Q: What surface does this antibody Fv cover on general odorant-binding protein 99a-like from Photinus pyralis?

Target: MKNFILLSVVFCTSSAFRFIVNPLYAKSWDAMLDVHREECILESGVNRIEATTSVLTMNLPEDPQFKCFAKCVFQKWGFYDPITNSIDVDKITNSVMGVQKSVVEECFQQYINEVNQCEKVFSVVTCAISKLQSSLI

Starting Fv: VH: EVQLQQSGTVLARPGASVKMSCKASGYTDDLYMMHWVKQRPGQGLEWIGTIFMHNGITSYNQKFKGKAKLTAVTSASTAYMEVSSLTNEDSAVYYCTRDPFRLFLGLQYWGQGTSVTVSS VL: DVLMTQTPLSLPVSLGDQASISCRSSQSLRFGGLIWLLEWYLQKPGQSPKLLIYKASERFSGVPDRFSGSGSGTDFTLKISRVEAEDLGVYYCFQALGPSTFGGGTKLEIK

Predicted starting complex, target first:
């Protein structure tokens, strides 16, 4: 009755973006994710384990579904507008613990020409975390 | 049920260091933070800092940077605090308390405290 | 650092009285929409602190309903509707934004 559906999935072992930040920042970021986590899992199709453990383990997956999960939460937070392809820098810096306006502006400008919105958001996020972790210990 | 067992009372001389421990039991993962809190006799509570048990990354109250050092042995579910260059001002009870990391649920579990007395 | 100021430092009461303890932070304790990262602890003599309230108004499991927390922004209040002998001790507020800080404490004692 039930057929085995053979799914042709090409897995490359992708690297993850590992980071080290003040754990109080990571705690804050995980709590922000929790507000929209379920909605954005459904929308993006991201692996649930990835969506629930990435910030906890300070290890962001780099698969396309996770990147689109990141875009979804940025959209739900009001940080990213997919229609205008723009970010609200003031809202980001007022809401996200540990993040500075100049860092967000610099990172957004660096990826201004990225046409894939999920790639853009993910790249801005990892750029900002990279600059943040280099200023912390 | 989670329990935090701290090491015993320490009598120390000025200028020495003390390293105390906090062992968590009744819990099965390392996705939590251990906070340390100082209380001098008859005085209030002071937050010293925290360590994330999963990866050993710390955050300190600026007042205690260089005075206190937080470490962990994750496989033993044990956090450590070393207080260096002891003076009379370091005589206190030191508490550990577990923060579950997720969902700002408060500090529900506290160790019994380690009393440190610094005397000449 | 976020400074936490508690008033009063000492609060003498008769059993059965209502008690009110104030905590003021030097910065907003807002996290997200309507979450306030303010906690209340009670420490009885010779004991470790015990959680009473988290997120400004959420009672921890087992805490009697005569305890209530309220407030927003920078101003927070703990109320005890009818003080009982087991409520005596020192109350601390605590900001959980990090780096965290305690208030100076309020000793609840019998007149």
């Amino acid at each position: 009755m039930k057929n085995f559906i053979l799914l042709s999935v090409v897995f490359c072992t992708s690297s993850a973006f590992r980071f080290i930040v003040n754990p109080l920042y990571a705690k804050s970021w995980d709590a922000m994710l929790d507000v929209h986590r379920e909605e954005c899992i459904l929308e993006s199709g991201v692996n649930r384990i990835e969506a629930t453990t990435s910030v906890l383990t300070m290890n962001l997956p780099e698969d396309p579904q996770f990147k689109c999960f990141a875009k979804c939460v940025f959209q739900k937070w009001g940080f990213y507008d997919p229609i205008t392809n723009s970010i609200d820098v003031d809202k980001i810096t007022n809401s996200v613990m540990g993040v500075q306006k100049s860092v967000v502006e610099e990172c957004f400008q660096q990826y201004i020409n990225e046409v894939n919105q999920c790639e853009k958001v993910f790249s801005v996020v990892t750029c900002a975390i990279s600059k943040l972790q280099s200023s912390l210990i | 049920e989670v329990q935090l067992q701290q090491s015993g009372t320490v009598l120390a001389r000025p200028g020495a260091s003390v390293k105390m421990s906090c062992k968590a039991s009744g819990y099965t993962d390392d996705l939590y933070m251990m906070h340390w809190v100082k209380q001098r006799p008859g005085q209030g509570l002071e937050w010293i800092g925290t360590i994330f048990m999963h990866n050993g990354i710390t955050s300190y109250n600026q007042k205690f940077k260089g005075k206190a050092k937080l470490t962990a042995v994750t496989s033993a579910s044990t956090a450590y605090m070393e207080v260096s260059s002891l003076t009379n001002e370091d005589s206190a009870v030191y508490y550990c308390t577990r923060d579950p990391f997720r969902l700002f649920l408060g500090l529900q579990y506290w160790g019994q405290g380690t009393s440190v007395t610094v005397s000449s | 650092d976020v400074l936490m100021t508690q008033t009063p430092l000492s609060l003498p009461v008769s059993l059965g009285d209502q008690a009110s303890i104030s905590c003021r932070s030097s910065q907003s304790l807002r996290f997200g929409g309507l979450i306030w990262l303010l906690e209340w602890y009670l420490q009885k003599p010779g004991q470790s602190p015990k959680l009473l309230i988290y997120k400004a108004s959420e009672r921890f499991s087992g805490v009697p309903d005569r305890f209530s927390g309220s407030g927003s922004g920078t101003d927070f209040t703990l109320k005890i509707s009818r003080v009982e002998a087991e409520d005596l001790g020192v109350y601390y507020c605590f900001q959980a934004l990090g780096p965290s800080t305690f208030g100076g404490g309020t000793k609840l004692e019998i007149k």

A: It covers a mostly helical patch and an adjoining loop, with both nonpolar and charged side chains. All structures and binding outcomes here come from computation, not experiment. Binder residues carry H: or L: for the heavy or light chain, target residues have no prefix, and numbering runs sequentially along each chain. Each mutant is made from and compared with the template, the best design so far.

Q: What does H:R102I do?

A: In CDR-H3, H:R102 forms a salt bridge with D30, hydrogen-bonds to the T52 backbone and rests on L56, though it lies near the like-charged R37. The replacement is expected to reduce affinity sharply. No reliable pose emerges, probably because isoleucine cannot supply either polar interaction.

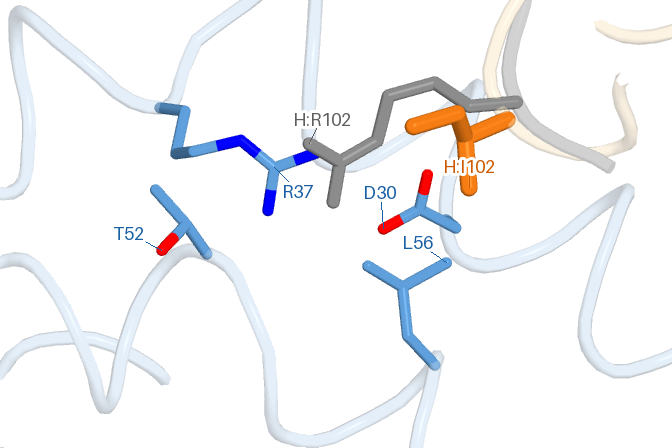
H:R102I is overlaid on the template's pose, with the old side chain gray, the new one orange, and target residues D30, R37, T52 and L56 blue. In every panel, a dashed line is a polar contact in that particular model; the description keeps to bonds found in a majority of the models.

Q: And H:D99E?

A: H:D99, also in CDR-H3, makes a salt bridge with K27. The predicted effect is strongly negative, and the binder cannot be placed with confidence. Since the charge is unchanged, the extra length is the likely problem.

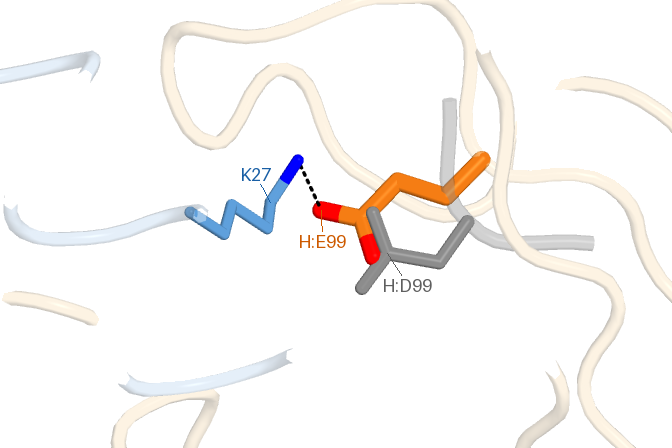
H:D99E is shown beside K27.

Q: What about H:N55D with H:F104M?

A: H:N55 in CDR-H2 grazes M58, while H:F104 in CDR-H3 lies against K27, S28 and A31. Together the replacements are expected to reduce affinity greatly, leaving no dependable pose. Losing the ring's broad contact may matter, but the two effects cannot be separated.

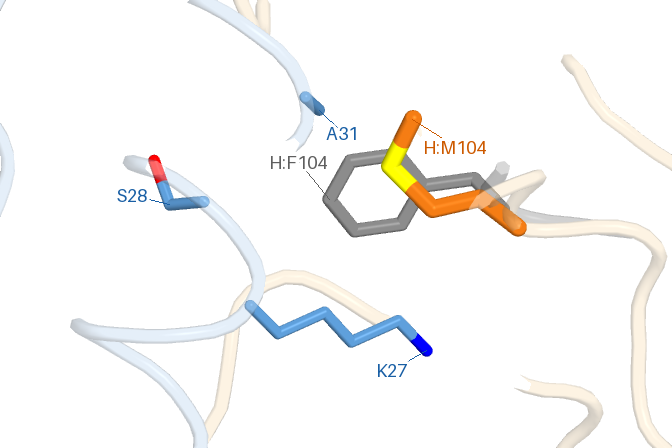
H:F104M is overlaid on the template's pose near K27, S28 and A31.

Q: How does H:F101M fare?

A: This CDR-H3 phenylalanine touches A26, K27 and L56. The predicted effect is strongly positive, and the mutant becomes the template. Methionine keeps K27 and L56 while giving up A26, so a flexible chain may fit here better than a rigid ring.

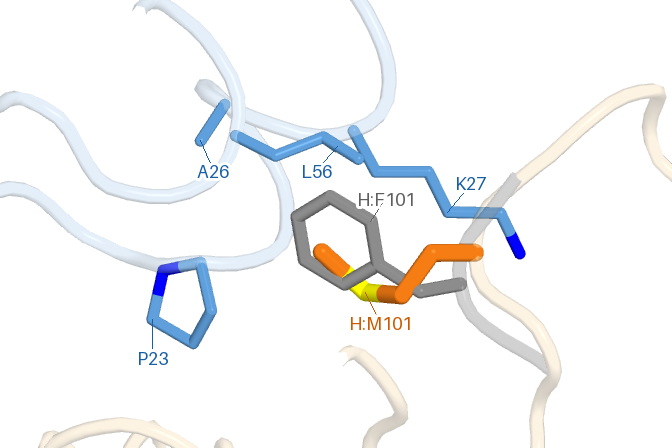
H:F101M is shown among P23, A26, K27 and L56.

Q: What happens with H:S59R and H:F104I?

A: H:S59 in CDR-H2 hydrogen-bonds to N22, and H:F104 now contacts K27 and A31. This pair is expected to reduce affinity severely, and its pose is uncertain. Arginine may crowd the serine's site, or isoleucine may substitute poorly for the ring; neither is tested alone.

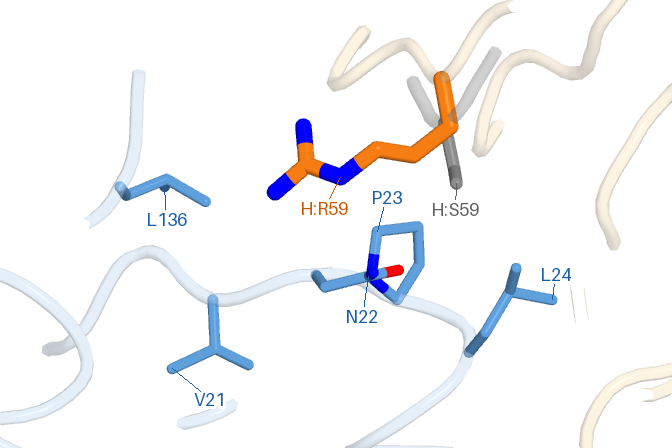
H:S59R is shown with V21, N22, P23, L24 and L136.

Q: And H:I57V with L:G33T?

A: H:I57 in CDR-H2 leans on I20, while L:G33 in CDR-L1 has no lasting target contact. The mutant is expected to enhance affinity, so both replacements enter the template. Valine touches I20 and P23, threonine stays off the target, and H:D99 gains packing against K27. The smaller valine may allow closer seating, though either replacement could be responsible.

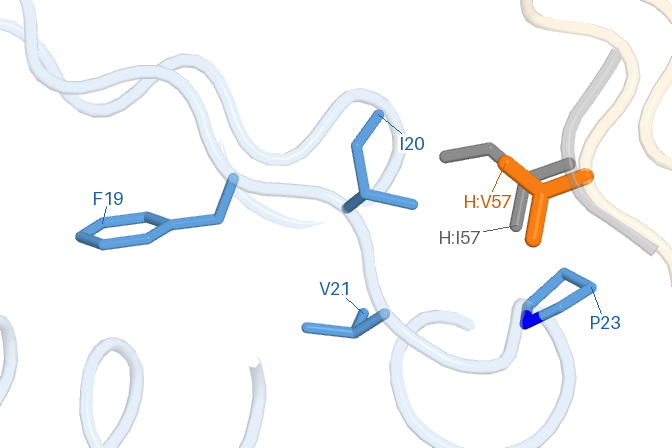
H:I57V is shown with F19, I20, V21 and P23.

Q: What does H:M33E do?

A: H:M33 in CDR-H1 nestles against P23, L24 and K27. Here the predicted effect is strongly negative, with no trustworthy pose. Burying a charge against proline and leucine probably costs more than any attraction to K27 repays.

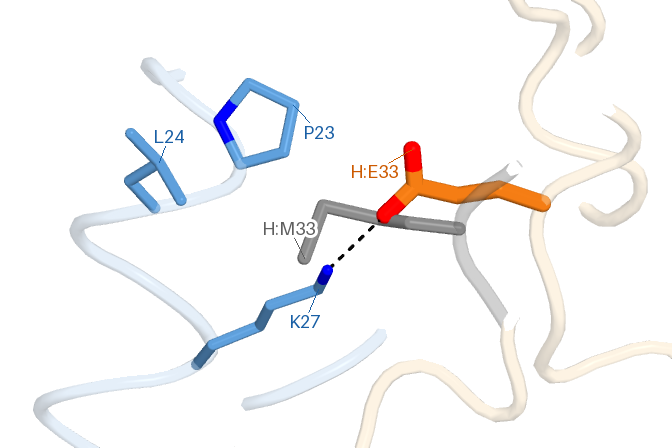
H:M33E is shown beside P23, L24 and K27.

Q: And H:M33D?

A: It removes the same methionine from P23, L24 and K27, and is likewise expected to reduce affinity sharply. The pose is again unresolved. Acids of both lengths fare poorly, suggesting that this site prefers nonpolar packing.

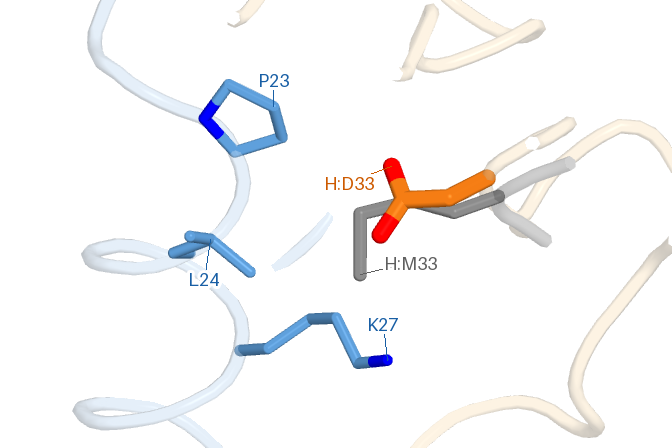
H:M33D is shown beside P23, L24 and K27.

Q: How about L:I35F?

A: L:I35 in CDR-L1 makes no persistent contact with the target. Predicted affinity is essentially unchanged, and the template stays. Phenylalanine finds no partner either, which probably explains the indifference.

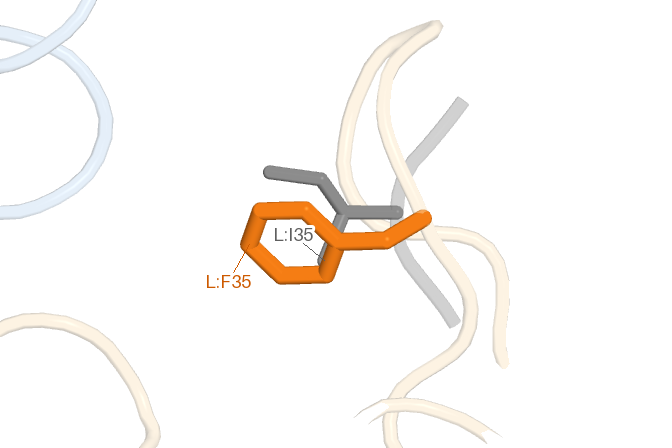
L:I35F is shown with no target residue near enough to draw.

Q: What comes of H:M101P?

A: H:M101 sits against K27 and L56. The predicted effect is negative and large. Proline loses steady contact with the target, although H:S59 picks up P23 and H:F104 picks up S28. It probably lacks methionine's reach and may also distort the loop.

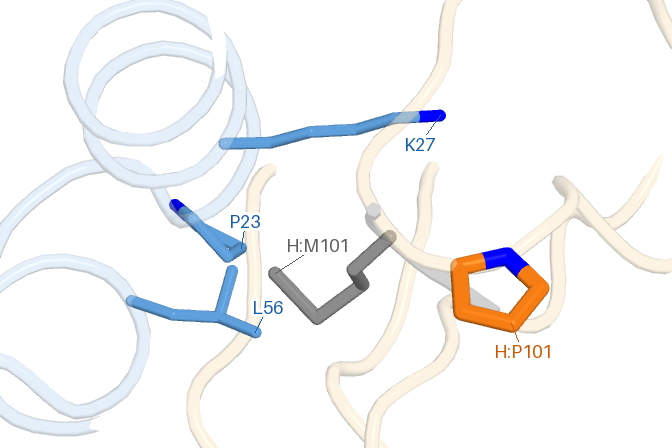
H:M101P is shown with P23, K27 and L56.

Q: And L:G32M?

A: This CDR-L1 glycine has no stable target contact. Its replacement is expected to enhance affinity and joins the template. L:M32 reaches the target's M32 and V35, while H:F104 gains S28. Covering more nonpolar helix surface is the likely benefit.

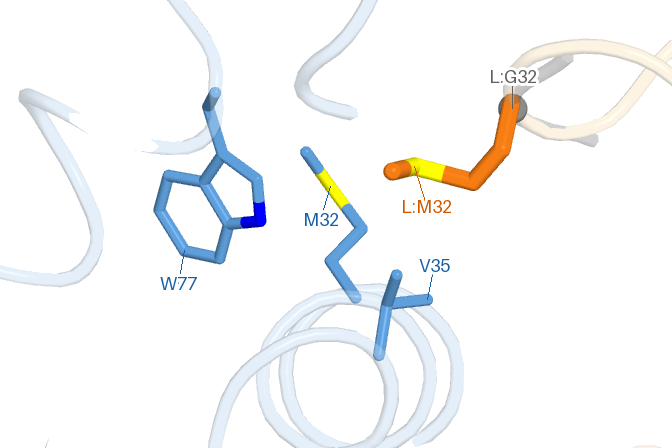
L:G32M is shown with the target's M32, V35 and W77.

Q: What does L:L97M do?

A: L:L97 in CDR-L3 only brushes the target's M97. The predicted effect is neutral, so leucine stays. Methionine makes equally light contact, and framework residue H:W47 gains a contact with L24. This position seems too peripheral for such a similar side chain to matter.

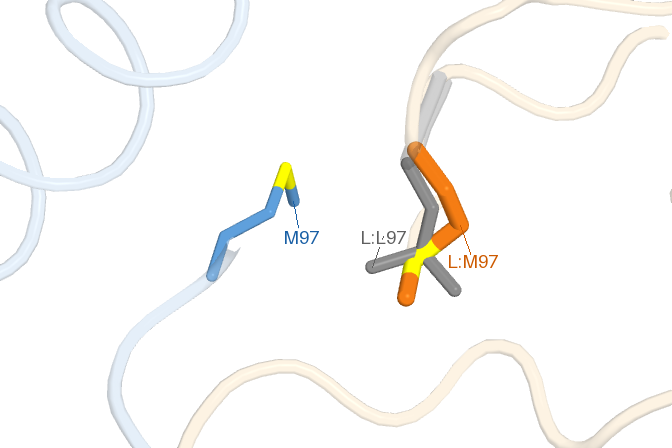
L:L97M is shown beside the target's M97.

Q: What about H:N55F with L:M32W?

A: H:N55 now has no steady partner on the target, while L:M32 touches the target's M32 and V35. The combination is expected to reduce affinity greatly. Yet H:F55 reaches R18 and T57, H:S59 gains L24, and L:W32 keeps the target's M32 while trading V35 for W77, F79 and S95. These added contacts do not explain the loss; either ring might strain the fit.

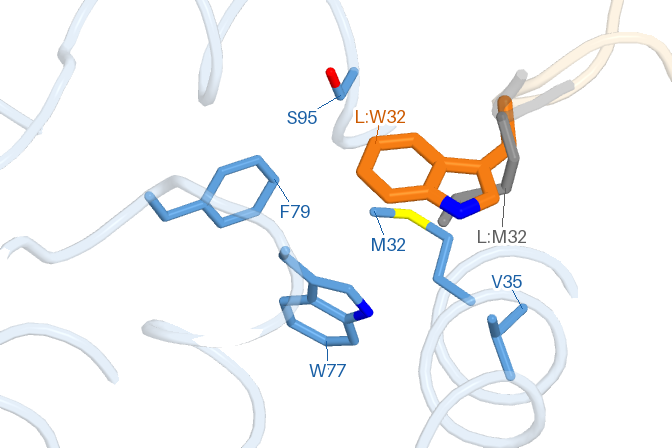
L:M32W is shown with the target's M32, V35, W77, F79 and S95.

Q: How does H:D99E behave in the current template?

A: H:D99 now both packs against K27 and forms a salt bridge with it. Again the predicted effect is strongly negative. Glutamate retains the bridge and H:M101 gains P23, but the acid's own packing disappears, H:M33 loses L24 and K27, and H:F52 loses P23. The longer side chain seems to push its neighbors out of position.

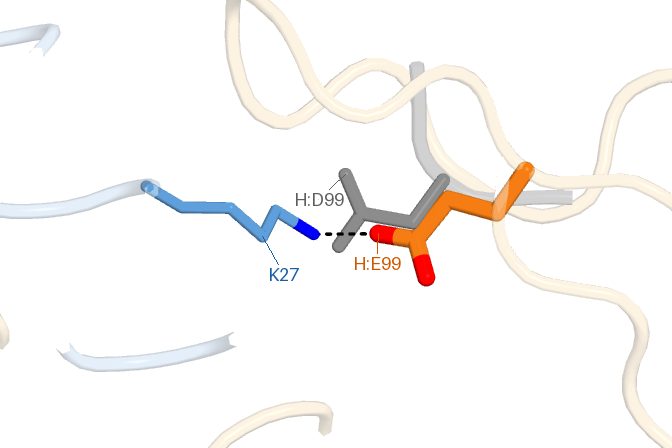
H:D99E is shown next to K27.

Q: And H:N55I?

A: H:N55 has no consistent target contact. The replacement is expected to reduce affinity. Isoleucine makes none either, and H:W47 gains L24, so the contacts leave the result unexplained. Asparagine may simply suit the loop's shape better.

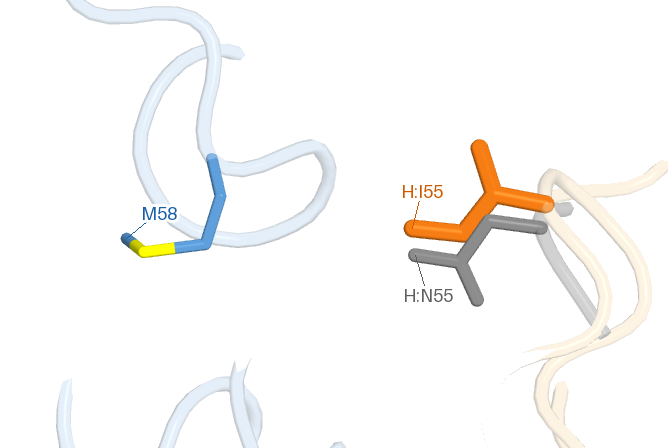
H:N55I is shown near M58.

Q: Which design is best overall?

A: It is the template carrying H:I57V, H:F101M, L:G32M and L:G33T. Together they are expected to enhance affinity greatly over the start, and the interface is modelled with confidence.

Its sequence: VH: EVQLQQSGTVLARPGASVKMSCKASGYTDDLYMMHWVKQRPGQGLEWIGTIFMHNGVTSYNQKFKGKAKLTAVTSASTAYMEVSSLTNEDSAVYYCTRDPMRLFLGLQYWGQGTSVTVSS VL: DVLMTQTPLSLPVSLGDQASISCRSSQSLRFMTLIWLLEWYLQKPGQSPKLLIYKASERFSGVPDRFSGSGSGTDFTLKISRVEAEDLGVYYCFQALGPSTFGGGTKLEIK

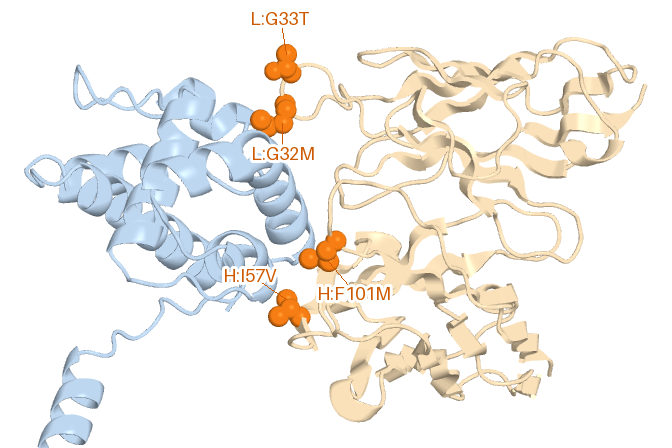
The final complex shows the target in pale blue and the binder in pale orange, with side chains that differ from the start as orange spheres.

Q: What does this target want from a binder?

A: The predictions favor closely matched charges in CDR-H3: the short acid H:D99 for K27, and H:R102 for D30 and the T52 backbone. Around them they favor flexible nonpolar side chains, with H:M33 on P23, L24 and K27, H:M101 on K27 and L56, and L:M32 on the target's M32 and V35.

The best model also has aromatic H:F104 on the helix, small polar H:S59 at N22 and compact H:V57 at I20 and P23, though these positions change only in paired replacements. H:F52 and L:F31 add aromatic packing but are never varied.

The predictions argue against acids in place of H:M33, lengthening H:D99, proline for H:M101, and isoleucine for H:R102 or H:N55. They also disfavor replacing H:N55 and L:M32 together with bulky rings, even though those rings touch more of the target.